User: What surface of the target does this binder cover?

Expert: It covers a patch made mostly of loops, with exposed nonpolar side chains bordered by charged ones, on a DUF192 domain-containing protein from Alteromonadaceae. All structures and binding effects here are computed, not measured.

User: Here is the target: MLRLLSLVFLVWVTTACTSVQADVVFGKARVKIGTLPDIFRVEFAHNDQQRAQGLMYRDELCPNCGMLFDFAESRIVAMWMKNTRVALDVAYFSEAGIISDIKTMAPYSLQPHPSSTEVRYALEMPAGWFAKNAVTVGQNIKIISAQKVKFR

And here is the starting minibinder, 92 residues long: EIDFDFYMQSLEDLTDEELKQFVRGYRKMLEKLAKEADEEYFKRIASVMSRDLLRALAKKGQGKEFLRERRKLAKKTKRYAGVLDVLIKALQ

How do they meet?

Expert: The binder's N-terminal loop lies along target Arg75, Ala78, Trp80 and Lys82. Its first helix rests against target Leu110, Pro112 and Pro114, and its second reaches Ile76, Ser116 and Glu118.

User: Binder Gln9, in that loop, has no steady target contact. What does Gln9Pro do to the predicted affinity?

Expert: It raises it greatly, and this design becomes the current lead. Pro9 packs against target Trp80 and the pose shifts. Binder Phe6 leaves target Ala52 for Ile76 and Ala78, binder Asp3 loses its salt bridge to Arg75, and binder Tyr7 loses a hydrogen bond to Ala78's backbone. Binder Asp5 ends up near the similarly charged target Glu73. Proline probably stiffens the loop while offering its ring to the tryptophan.

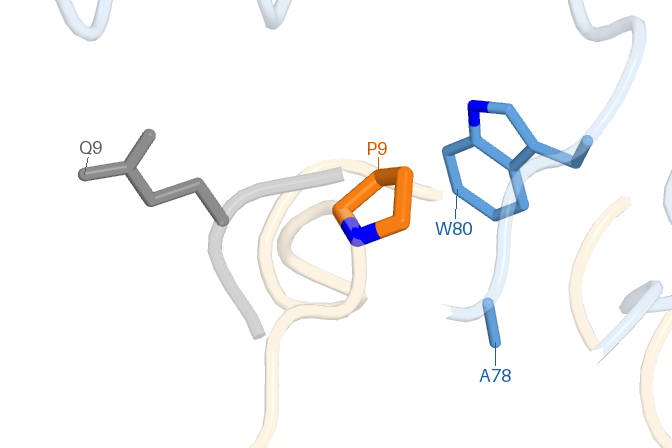
Gln9Pro near target Ala78 and Trp80, with the old binder laid onto the new pose, the old side chain gray, the new one orange and target residues blue. In every panel, a dashed line is a polar contact in that particular model; a bond that most other predictions lack is treated as absent in the text.

User: In the same loop, Phe6 rests on target Ile76 and Ala78, and Leu14 on Trp80 and Lys82. Is Phe6Ala + Leu14Met predicted to be a stronger binder?

Expert: No, it's predicted to be far weaker, so the lead stays. The model finds no reliable pose. Alanine removes an aromatic ring and methionine is more flexible than leucine, but their effects can't be separated.

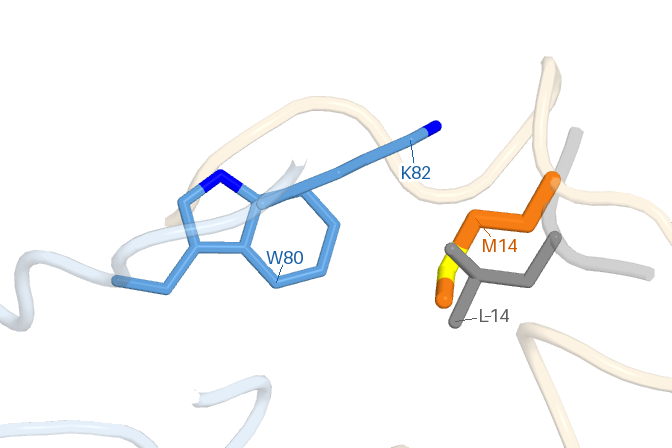
Leu14Met beside target Trp80 and Lys82.

User: Phe22, in the binder's first helix, touches target Trp80, Leu110 and Pro112. Would Phe22Leu tighten or loosen the modelled grip?

Expert: It would loosen it sharply in the model, leaving no convincing placement, so Phe22 stays. Leucine is also hydrophobic, but probably lacks the broad, flat face needed to span those target residues.

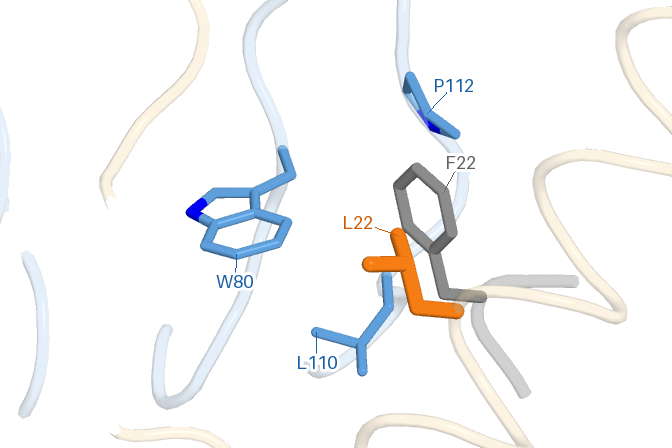
Phe22Leu with target Trp80, Leu110 and Pro112.

User: Ile45, in the binder's second helix, sits against target Ile76. Can Ile45Phe out-bind the current lead in the predictions?

Expert: No, it falls short and is dropped. Phe45 contacts target Pro114 instead of Ile76. The ring may be too bulky for a space that suits isoleucine.

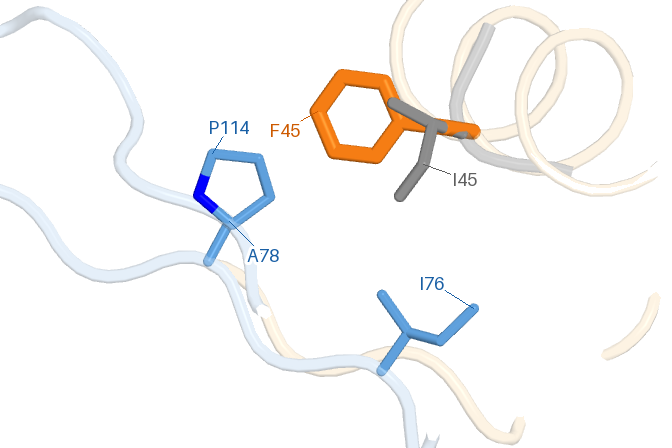
Ile45Phe with target Ile76, Ala78 and Pro114.

User: Binder Asp5 lies near target Glu73, touches Arg75 and shares a backbone hydrogen bond with Ile76. Met29, in the first helix, covers target Pro112 and Pro114. Identify the predicted impact of Asp5Glu + Met29Phe.

Expert: Predicted binding strength decreases steeply, and neither change is kept. No dependable pose emerges. Glutamate might carry its negative charge closer to Glu73, or the rigid phenylalanine might fit the prolines poorly. Either could be responsible.

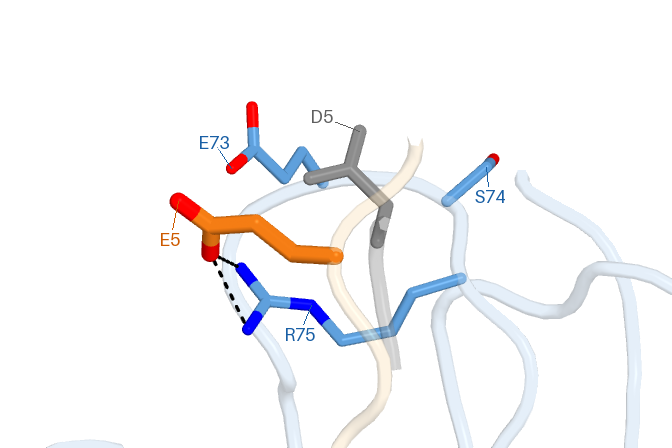
Asp5Glu near target Glu73, Ser74 and Arg75.

User: Is Met29Arg, at that same spot over the prolines, expected to keep, gain or lose binding?

Expert: It's likely to lose a great deal, so Met29 remains. The binder again has no trustworthy placement. Arginine presumably brings a charge that is costly to bury against nonpolar rings.

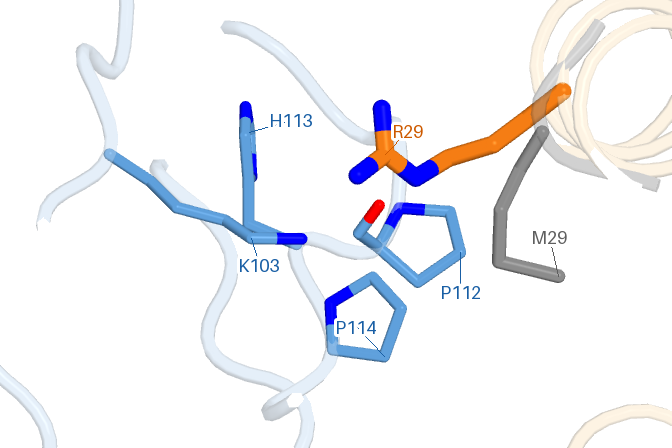
Met29Arg with target Lys103, Pro112, His113 and Pro114.

User: Met8, in the binder's loop, only grazes target Ala78. What does Met8Gln do to the computed affinity?

Expert: It lowers it, and the lead is unchanged. Gln8 grazes Ala78 just as lightly, so the contacts don't explain the loss.

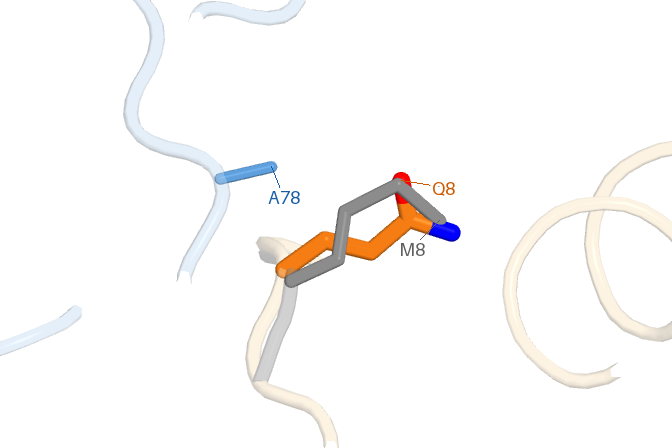
Met8Gln beside target Ala78.

User: Leu53, in the binder's second helix, makes no lasting contact with the target. Is Leu53Val a stronger binder in the model?

Expert: Yes, it's predicted to be stronger, and it joins Pro9 in the current lead. Val53 has no lasting target contact either. An effect on the binder's internal packing is possible, but that is a guess.

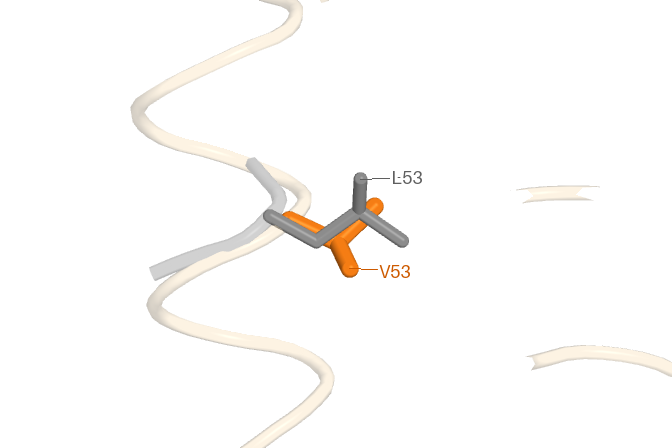
Leu53Val, with no target residue close enough to be drawn.

User: Tyr26, in the first helix, brushes target Pro112, while Asp52, in the second, has no steady target contact. Would Tyr26Ala + Asp52Asn tighten or loosen the predicted grip?

Expert: It's predicted to tighten it, and both changes enter the current lead. Ala26 packs against Pro112, while Asn52 stays clear of the target. Binder Ile45 gains contact with target Pro114, and binder Met29 loses Pro112. A smaller side chain may let the helix settle closer, though this design alone can't assign the credit.

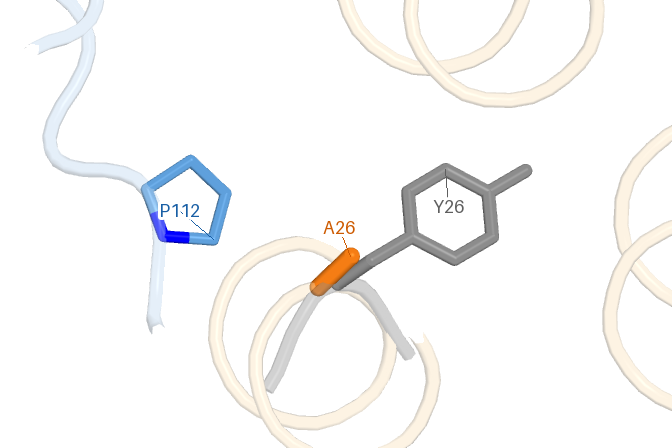
Tyr26Ala beside target Pro112.

User: Binder Asp5 keeps its earlier contacts. Tyr41, in the second helix, lies against target Ile76 and Ser116 and hydrogen-bonds to Ser115's backbone. Can Asp5Asn + Tyr41Glu out-bind the current lead in the model?

Expert: No, it falls far short and is set aside. Asn5 retains only the backbone bond to Ile76, and Glu41 only the Ser116 contact, while binder Met29 regains Pro112. Losing tyrosine's ring and hydrogen bond could be costly, but both positions changed at once.

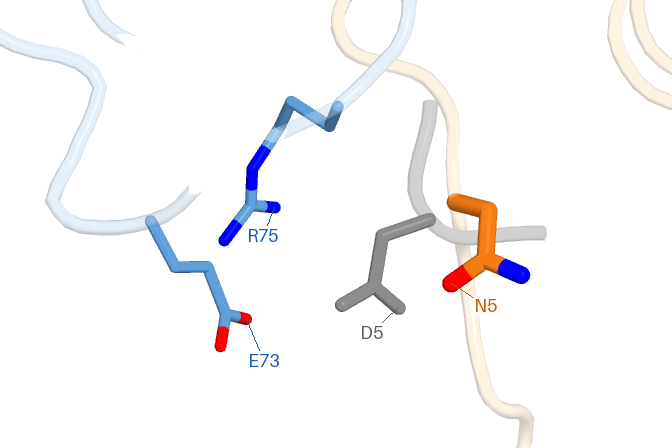
Asp5Asn near target Glu73 and Arg75.

User: Binder Ala26 now sits against target Pro112. Identify the predicted impact of Ala26Tyr, which restores the original residue.

Expert: Predicted binding strength decreases, so Ala26 stays. Tyr26 still contacts Pro112, and binder Met29 regains it, but binder Ile45 loses Pro114. Since Asn52 is present in both designs, this isolates a benefit from alanine, probably a snugger fit. Asn52's own contribution remains unknown.

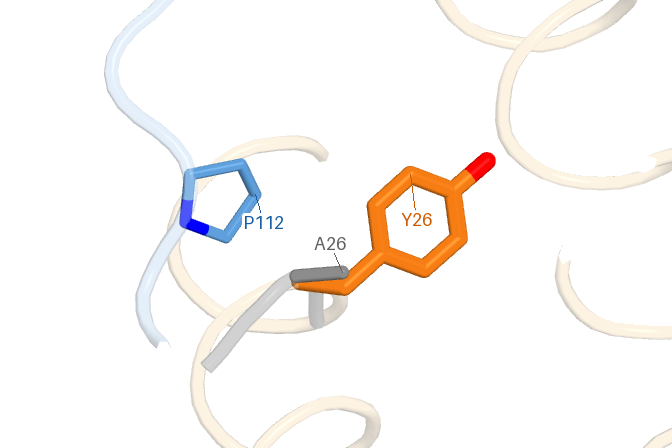
Ala26Tyr beside target Pro112.

User: Arg44, in the second helix, only skims target Ile76 and Glu118 in the current lead. Is Arg44Tyr expected to keep, gain or lose binding?

Expert: It's likely to keep it, with no clear gain, so Arg44 remains. Tyr44 packs against Ile76. That contact may simply offset the loss of a weak attraction to Glu118.

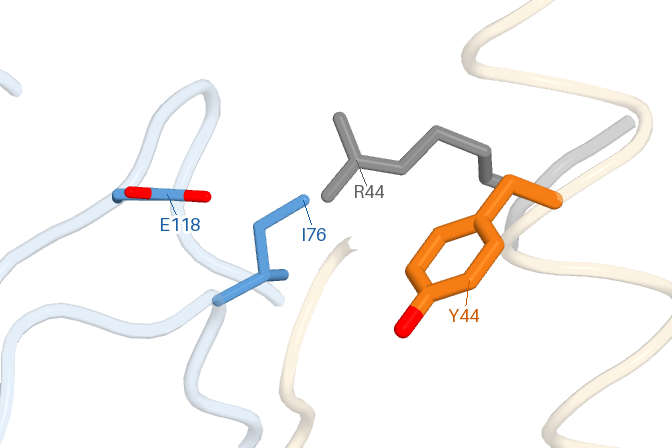
Arg44Tyr with target Ile76 and Glu118.

User: Back at binder Asp5, beside target Glu73, Arg75 and Ile76, what does Asp5Asn alone do to the predicted affinity?

Expert: Nothing meaningful; predicted affinity holds steady and Asp5 stays. Asn5 keeps the backbone bond to Ile76, shedding both the like-charge pairing with Glu73 and the Arg75 contact, which may cancel out. This points to Tyr41Glu as the main cause of the earlier pair's large predicted loss.

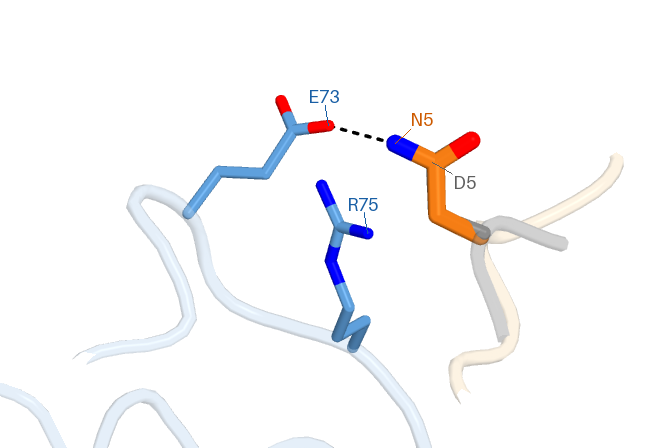
Asp5Asn on its own, near target Glu73 and Arg75.

User: Gln21, in the binder's first helix, leans on target Leu110. Is Gln21Gly predicted to be a stronger binder?

Expert: No, it's predicted to bind about as well, and the lead keeps Gln21. Gly21 hardly reaches Leu110, which suggests that glutamine's contact contributes little.

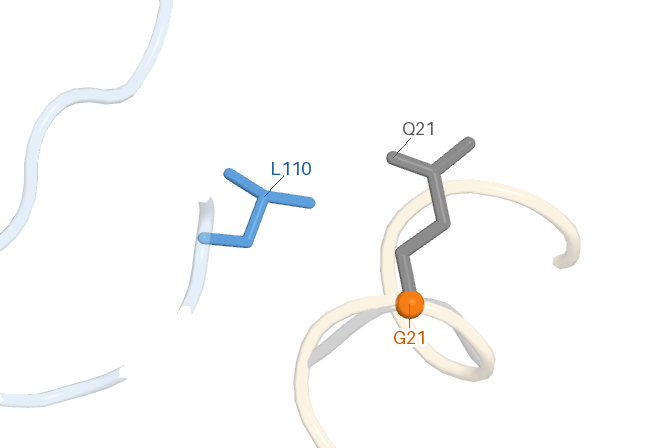
Gln21Gly beside target Leu110.

User: Ser10, in the binder's loop, makes only light contact with target Trp80. Would Ser10Gly tighten or loosen the modelled grip?

Expert: It would loosen it greatly in the model, so Ser10 stays. Gly10 still brushes Trp80, but the pose shifts, with binder Pro9 losing Trp80 and binder Tyr7 losing Arg75. Glycine's flexibility probably unsettles the loop that positions them.

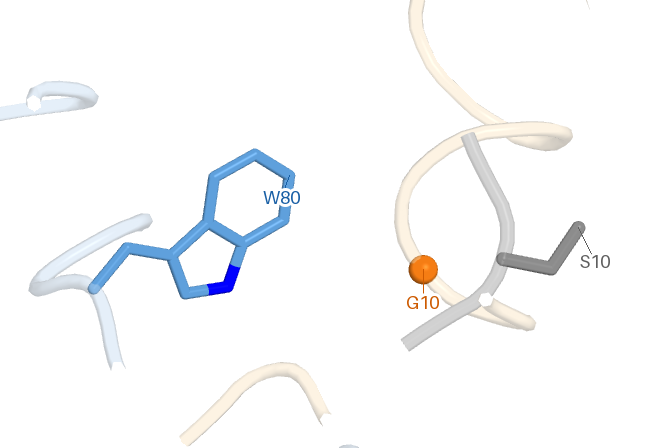
Ser10Gly beside target Trp80, with the old binder laid onto the new pose.

User: Which design is best overall?

Expert: It is the one carrying Gln9Pro + Tyr26Ala + Asp52Asn + Leu53Val. It is predicted to bind far better than the start, and its interface is modelled with confidence.

Its sequence is: EIDFDFYMPSLEDLTDEELKQFVRGARKMLEKLAKEADEEYFKRIASVMSRNVLRALAKKGQGKEFLRERRKLAKKTKRYAGVLDVLIKALQ

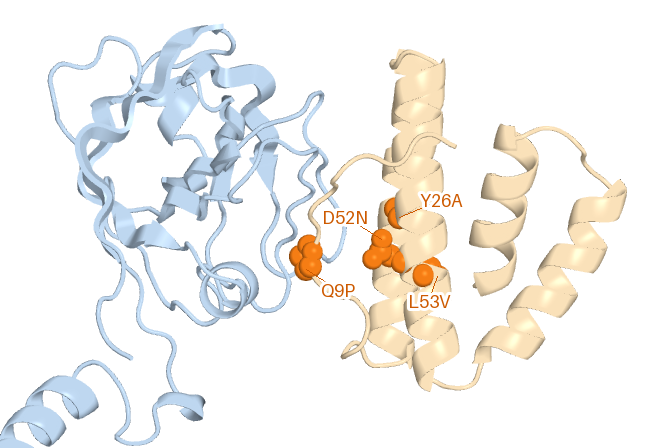
The whole final complex, with the target pale blue, the binder pale orange and side chains that differ from the start as orange spheres.

User: What does this target want from a binder?

Expert: The predictions favor a firm loop and closely fitted nonpolar side chains. Binder Asp5 and Tyr7 form backbone hydrogen bonds along target Ile76 to Ala78, with Phe6 packed alongside. Binder Pro9, Leu11, Leu14 and Phe22 gather around target Trp80, with proline favored at 9 and an aromatic ring at 22.

Over target Pro112 and Pro114, the favored binder residues are a small alanine at 26, a nonpolar methionine at 29 and isoleucine at 45. Binder Tyr41 appears to anchor the side by target Ile76, Ser115 and Ser116. Met8 and Val53 are preferred for reasons the contacts leave unclear, while Asn5, Gly21 and Tyr44 are tolerated.

The predictions argue against glycine at binder position 10, leucine at 22, bulky rings at 26 or 45, arginine at 29 and, by inference, glutamate at 41.